A binder for this site had to cover a run of oily and aromatic side chains while getting along with the charged and polar groups scattered among them. Burying hydrophobic surface generally favors association, but stranding a charge away from water is costly. The target was a nuclear transport factor 2 family protein from Cyanophyceae, possibly a single domain of it.

Target sequence: MVDNNTVKDSVIQKLIDQADIIQTLNRFVLSIDSRDYAAMRDCLTDEINFDYSALFGAVMPSSADELVENVRKNHAGFRAIQHLTANHIVTVDGDKATCTANFAAQHFLPNERGGNLWAVGGRYDYQLMKIQKNWKIYGCKIHVSWTDGNLQLFDLAREQSSITITG

Starting minibinder, 86 residues: NKAVKKFFKNLLKLLNDPKVRKAARRVEKKVQKKADEDADDDDESEPQALARAIQKVQDDFDNDDDVDDDDRKIISYAYYMAFGFF

Co-folded model of the target and the binder:
Amino acid sequence: MVDNNTVKDSVIQKLIDQADIIQTLNRFVLSIDSRDYAAMRDCLTDEINFDYSALFGAVMPSSADELVENVRKNHAGFRAIQHLTANHIVTVDGDKATCTANFAAQHFLPNERGGNLWAVGGRYDYQLMKIQKNWKIYGCKIHVSWTDGNLQLFDLAREQSSITITG
Amino acid sequence: NKAVKKFFKNLLKLLNDPKVRKAARRVEKKVQKKADEDADDDDESEPQALARAIQKVQDDFDNDDDVDDDDRKIISYAYYMAFGFF
């Protein structure tokens, strides 16, 4: 039979894992917003499964290096990106875990053509695994609930990205 | 191509402005045409064909100064919905 000290240790470890998982998820989105792509990469396993098919139908890269490069390129033309996440529900099962969280991602680009903002909100379903005592993201399924703002921002961001990258 | 139809059906649910919705239908036709033009890849899935077609239409619009502004908004949006990260 399991004694009380073994049960307490198991509960404590789950609480530590939950806190560490939320830290990893927060570091992931904060690194994206701060353009710290080395920190973003460190939050990911080498092979990933990002499932954006529910709304988009497109094939996402299975390489973390490719995902990070795509984010760098696609975000370079915006003056600011801000991910806000909340309502984290973590489930830990040994060295694997899931976490559901609400999100809103704001895109800001001051311009002369229209509004400066475009945002998307919804939910992430993250998959994580523990590698060498560190929790890393290996998957994410996005669920989009709403978008709002100036669609022209994406075209303007591509123009800004072209100027920034060639410099 | 069923992936093109599904993508644009879902995109239209997120759009309210009638002019922008009309542009989405025009762009869908262009994307469908590109998805159907399969030059060298008979192992391509329908979602892969959608992604290739969106990229090709975006490339065409980047090289054409006379593209309708609403059509540019739609293809740029489709590109970020298909290839961007949120």
């Amino acid at each position: 039979m399991v004694d009380n000290n073994t049960v307490k240790d198991s509960v404590i470890q789950k609480l530590i894992d939950q806190a560490d998982i939320i830290q990893t998820l927060n570091r992931f989105v904060l690194s994206i917003d701060s353009r710290d792509y080395a920190a973003m990469r460190d939050c990911l396993t080498d092979e990933i499964n990002f499932d954006y098919s529910a709304l988009f139908g497109a094939v996402m890269p299975s390489s973390a290096d490719e995902l990070v490069e795509n984010v760098r390129k696609n975000h370079a033309g915006f003056r600011a990106i801000q991910h806000l996440t909340a309502n984290h529900i973590v489930t830990v099962d040994g060295d694997k875990a899931t976490c559901t969280a609400n999100f809103a991602a704001q895109h800001f680009l001051p311009n002369e053509r229209g509004g400066n903002l475009w945002a998307v909100g919804g939910r992430y379903d993250y998959q994580l695994m523990k590698i060498q005592k560190n929790w890393k993201i290996y998957g994410c399924k996005i669920h989009v609930s709403w978008t709002d703002g100036n669609l022209q921002l994406f075209d303007l961001a591509r123009e800004q990205s072209s100027i920034t990258i060639t410099g | 191509n069923k992936a093109v139809k599904k993508f644009f059906k879902n995109l239209l649910k997120l759009l309210n402005d009638p002019k922008v919705r009309k542009a989405a239908r025009r762009v869908e036709k262009k994307v469908q045409k590109k998805a159907d033009e399969d030059a060298d890849d008979d192992d391509e899935s329908e979602p892969q064909a959608l992604a290739r077609a969106i990229q090709k239409v975006q490339d065409d619009f980047d090289n054409d100064d006379d593209v309708d502004d609403d059509d540019r908004k739609i293809i740029s949006y489709a590109y970020y919905m298909a290839f961007g990260f949120f």

The binder began with helix 4 against the target's W118, L151 and F154, helix 1 beside L55 and F56, and its C-terminal tail reaching into a hydrophobic pocket. Every structure and outcome here was computed, and none was confirmed by experiment. All mutations were in the binder, and each mutant was built from and compared with the incumbent, the best design up to that point.

## Mutant 1: position 62

Changing D to Y at position 62, in helix 3, was predicted to boost binding, and this mutant became the incumbent. The aspartate had formed a salt bridge with the target's R158, whereas the tyrosine only grazed S162. That trade hardly explained the gain, though shifts elsewhere may have helped, including binder L14 settling against target V144.

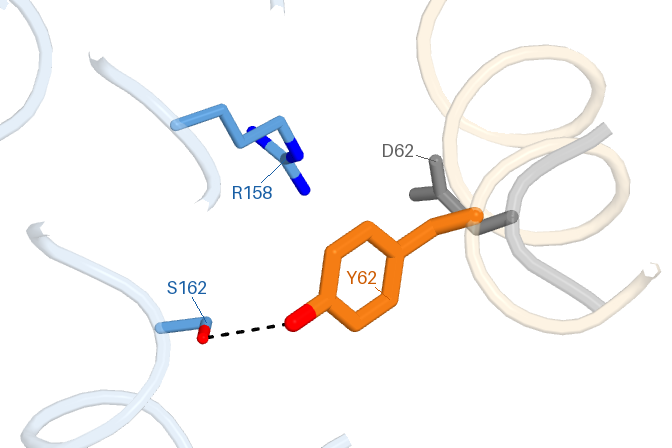
D to Y at position 62 near R158 and S162, with the old side chain gray, the new one orange and target residues blue. Here and below, any dashes link polar atoms that lie close in one sampled model; the description keeps to bonds found in a majority of the models.

## Mutant 2: position 85

F to P at position 85, in the tail, ranked better and was kept. The phenylalanine had lain among the target's F28, I32, F50, Y124 and I142. Proline rested on Y52 instead, while the binder's neighboring F86 picked up target F28. Proline restricts the backbone, so it may have steadied the tail while leaving the pocket to F86.

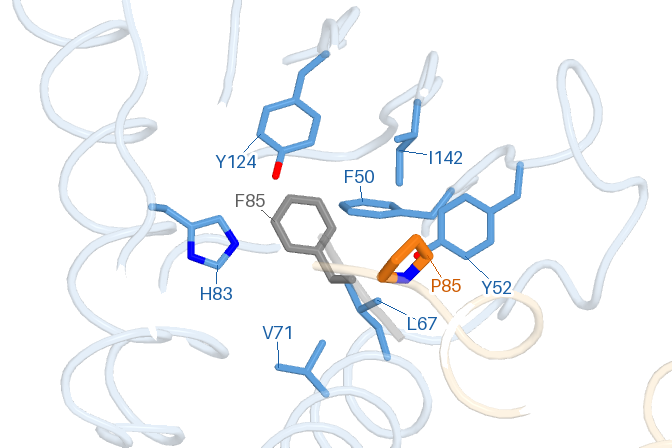
F to P at position 85, with target F50, Y52, Y124 and I142.

## Mutant 3: position 14

L to M at position 14, in helix 1, left predicted binding about the same, so the incumbent stayed. Leucine had packed against the target's F56, V144 and W146, with a backbone hydrogen bond to T147. Methionine merely brushed V144 through T147, suggesting that close packing here mattered little.

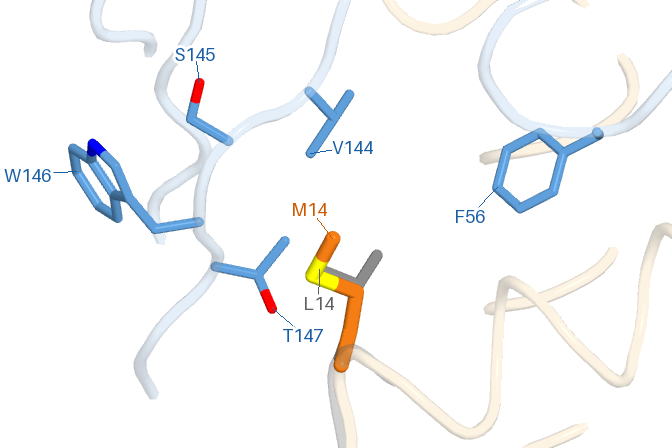
L to M at position 14, beside target F56 and V144 through T147.

## Mutant 4: positions 50 and 77

Pairing L to E at position 50 with Y to Q at position 77 brought a large predicted loss, and both were dropped. In helix 3, L50 had touched the target's A58; in helix 4, Y77 had lain against W118, L151 and F154. The mutant could not be docked reliably. Both mutations put polar groups where hydrophobic contacts had been, and either could have been responsible.

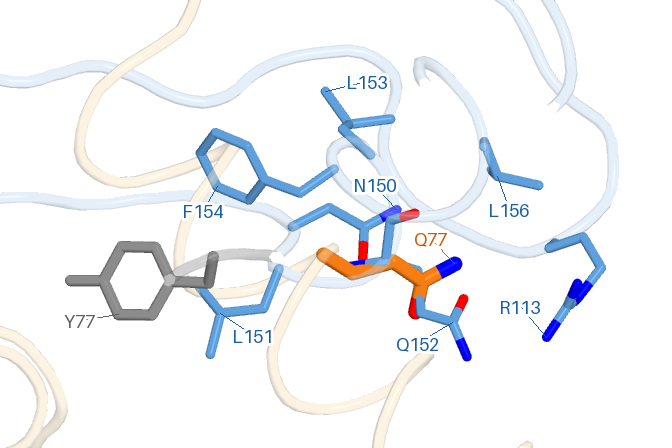
Y to Q at position 77, laid onto the earlier pose near target L151 and F154.

## Mutant 5: positions 73 and 80

K to S at position 73 and Y to V at position 80, both in helix 4, together ranked worse and were discarded. Serine kept the target's L151 but lost Q152. Valine retained W118 and F154 but gave up the tyrosine's contacts with N74, H75 and H107, including a hydrogen bond to H107. The shorter side chains probably left this face underfilled.

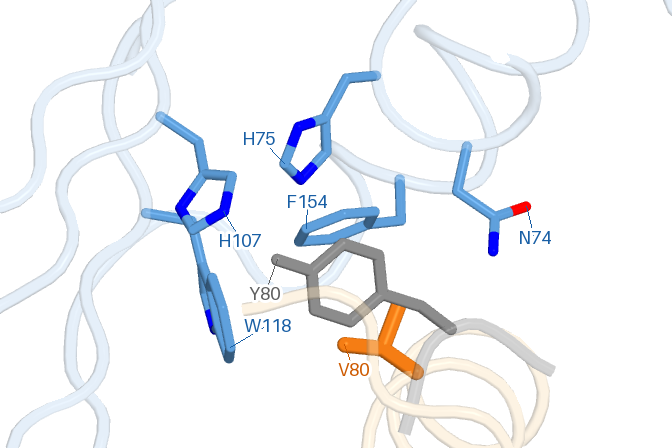
Y to V at position 80, among target N74, H75, H107, W118 and F154.

## Mutant 6: positions 7 and 77

F to Y at position 7, in helix 1, plus Y to W at position 77 was predicted to diminish binding sharply, leaving the incumbent in place. Position 7 still met the target's F56, and position 77 still met W118, L151 and F154, so local contacts offered no explanation. Elsewhere, binder Y80 lost its packing on target H107 and binder Q58 its hydrogen bond to R158, perhaps because added bulk nudged the binder.

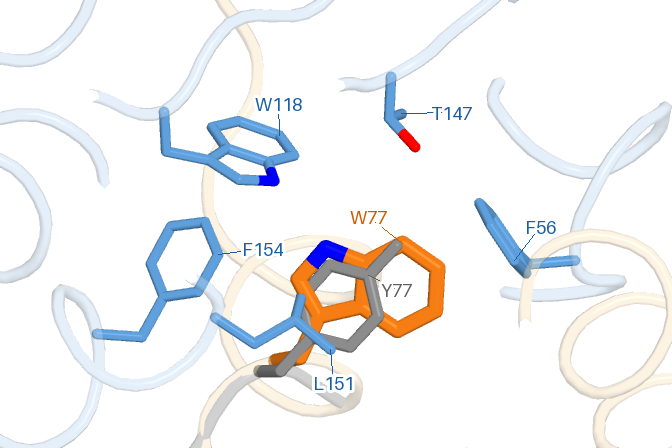
Y to W at position 77, with target W118, L151 and F154.

## Mutant 7: positions 58 and 77

A predicted loss followed Q to S at position 58, in helix 3, combined with Y to I at position 77. Neither was kept. Serine still hydrogen-bonded to the target's R158, though without glutamine's packing. Isoleucine held W118 and L151 but missed F154, hinting that a branched chain could not span this patch as a ring did.

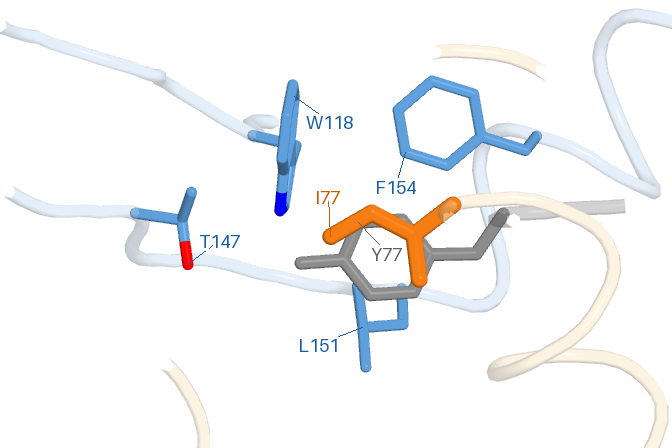
Y to I at position 77, facing target W118, L151 and F154.

## Mutant 8: position 77

On its own, Y to E at position 77 ranked far worse and was rejected. Where tyrosine had nestled against the target's W118, L151 and F154, glutamate yielded no dependable model of the complex. Losing the ring and bringing a charge to a hydrophobic patch was the likely cause.

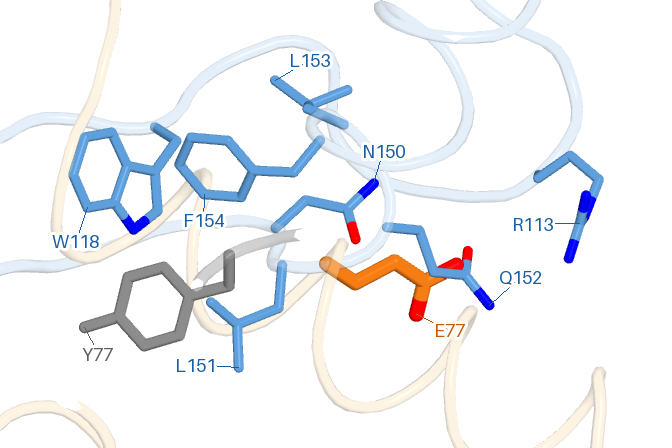
Y to E at position 77, overlaid on the earlier pose beside target W118, L151 and F154.

## Mutant 9: positions 11, 80 and 86

L to F at position 11, Y to L at position 80 and F to I at position 86 together gave a large predicted loss and were abandoned. In helix 1, L11 had touched the target's F56. Y80 had hydrogen-bonded to H107, and F86 had occupied the pocket around F28, F50 and Y124. With the mutant's placement uncertain, no single mutation could be blamed.

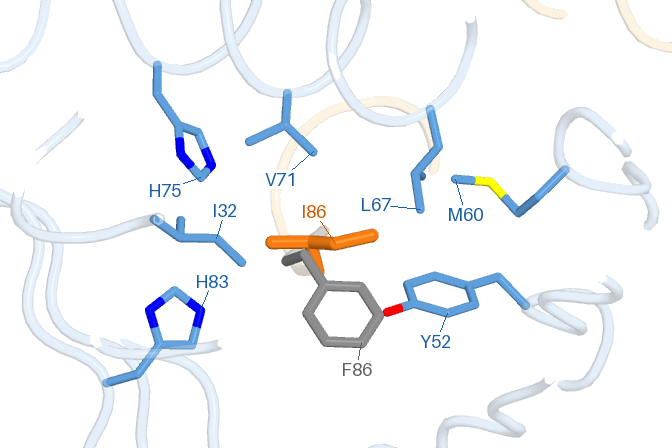
F to I at position 86, with target I32, Y52, V71 and H75.

## Mutant 10: positions 6 and 73

K to Q at position 6, in helix 1, with K to I at position 73 produced a predicted gain and a new incumbent. Position 6 exchanged a hydrogen bond to the target's S53 backbone for a faint contact with G57. Isoleucine kept L151 and Q152 and added D155. A compact hydrophobic group plausibly suited L151, although the two mutations were never separated.

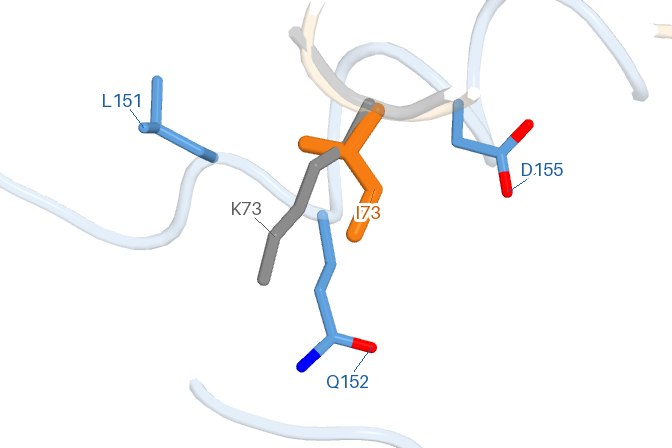
K to I at position 73, against target L151, Q152 and D155.

## Mutant 11: position 72

R to N at position 72, in helix 4, was predicted to diminish binding, so arginine stayed. It had leaned on the target's D155, while asparagine hydrogen-bonded to R158 instead. The new bond apparently did not make up for removing a long, positive side chain from beside an acidic one.

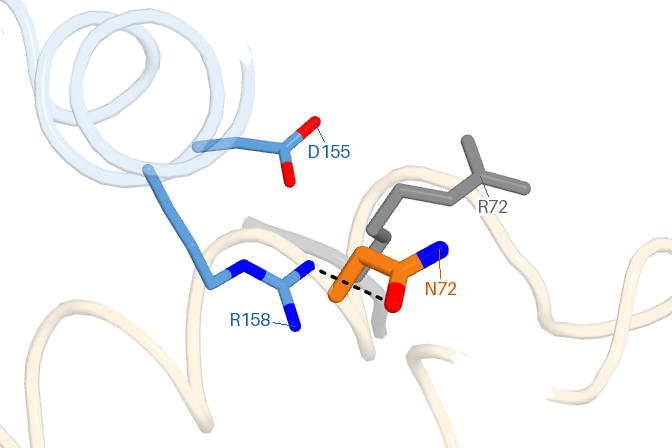
R to N at position 72, near target D155 and R158.

## Mutant 12: positions 77 and 86

Y to F at position 77 with F to I at position 86 ranked about level, and the incumbent held. Phenylalanine preserved the contacts with the target's W118, L151 and F154, suggesting that the ring mattered more than the hydroxyl. Isoleucine still reached F28, F50 and Y124, losing C140 but adding a backbone hydrogen bond to target H83.

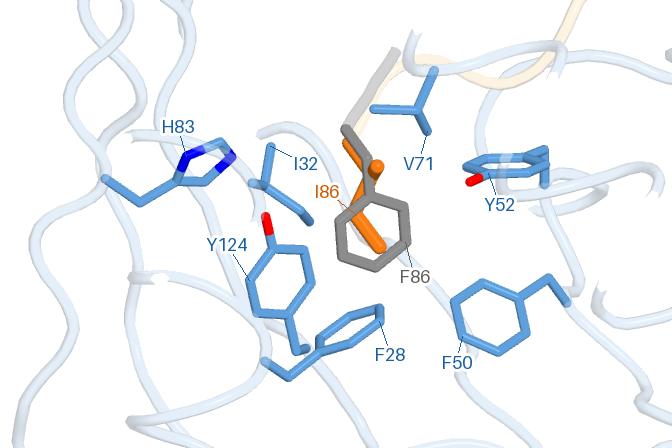
F to I at position 86, among target F28, F50, H83 and Y124.

## Mutant 13: positions 51, 76 and 79

A to K at position 51, S to A at position 76 and Y to H at position 79 were jointly predicted to boost binding, and all were carried forward. In helix 3, lysine replaced a contact with the target's V59 by a salt bridge to E66. In helix 4, alanine kept F154 and added D155, while histidine, like the tyrosine before it, only skimmed N74. The salt bridge and alanine's preference for helices were both plausible contributors.

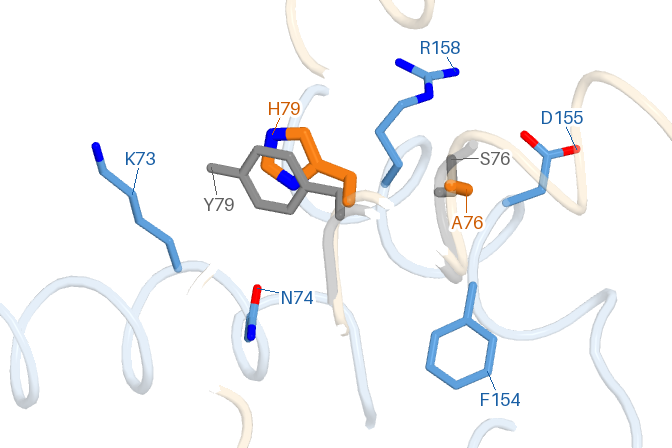
S to A at position 76 and Y to H at position 79, near target N74, F154 and D155.

## Mutant 14: position 76

A to R at position 76 ranked far worse and was set aside. Arginine kept alanine's contacts with the target's F154 and D155 and even formed a salt bridge to D155, but it also approached the like-charged R158. Meanwhile, binder P85 lost its hold on target Y52. Repulsion and crowding probably outweighed the new bridge.

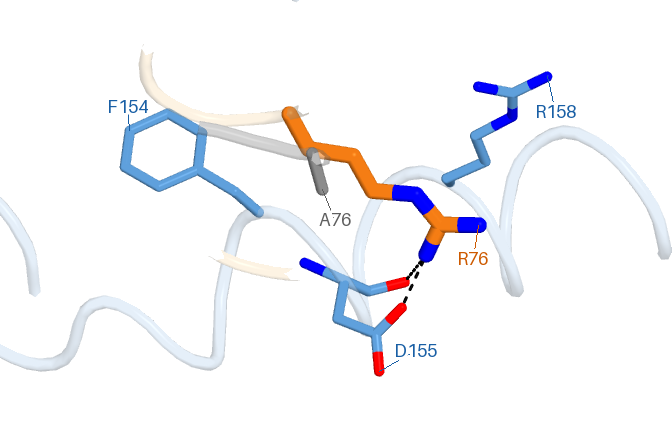
A to R at position 76, beside target F154, D155 and R158.

## Mutant 15: positions 10, 83 and 84

N to R at position 10, F to N at position 83 and G to V at position 84 added up to a predicted loss and were not retained. In helix 1, position 10 moved its hydrogen bond from the target's L55 backbone to that of S53. At the end of helix 4, position 83 switched its backbone bond from N70 to N74, while position 84 kept its bond to Y52. Binder F86 slipped off target F28 and I32, possibly because replacing glycine reshaped the tail.

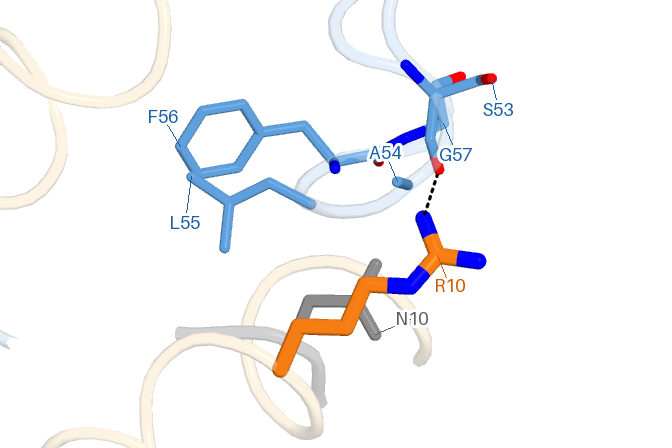
N to R at position 10, alongside target S53, L55 and F56.

## Mutant 16: positions 72 and 77

R to K at position 72 together with Y to K at position 77 was predicted to diminish binding severely, and both were discarded. R72 had contacted the target's D155, and Y77 its hydrophobic patch, but the mutant had no trustworthy binding position. Given the earlier glutamate result, the charge at position 77 was the likelier problem.

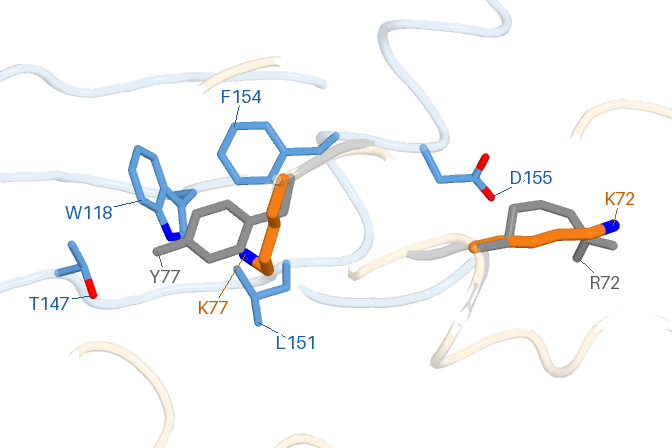
Y to K at position 77 and R to K at position 72, laid onto the earlier pose near target W118, L151, F154 and D155.

## What the predictions favored

Mutant 13 was the best overall, ranking far better than the start with a confidently modelled interface. It carried Q6, K51, Y62, I73, A76, H79 and P85.

Final sequence: NKAVKQFFKNLLKLLNDPKVRKAARRVEKKVQKKADEDADDDDESEPQALKRAIQKVQDDFYNDDDVDDDDRIIIAYAHYMAFGPF

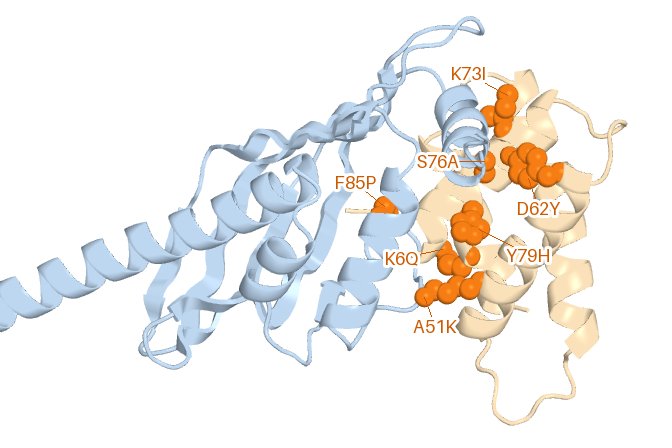
The final complex, with the target pale blue, the binder pale orange and side chains that differ from the start as orange spheres.

The predictions favored helix 4 as the center of the interface. Binder position 77 suited tyrosine, or probably phenylalanine, against the target's W118, L151 and F154. Position 76 needed to stay small, and R72 was preferred to asparagine beside target D155. With less certainty, since they changed only alongside other mutations, I73 suited target L151, Y80 supplied packing and hydrogen bonds to H75 and H107, and K51 paired with E66.

In the tail, the models favored proline at 85 followed by a hydrophobic residue, phenylalanine or perhaps isoleucine, in the pocket lined by target F28, F50 and Y124. Binder F7, L11 and M81 covered target F56. The predictions argued against charged or polar replacements for the ring at 77, against arginine at 76 and, more tentatively, against tryptophan or isoleucine at 77 and aliphatic residues at 80.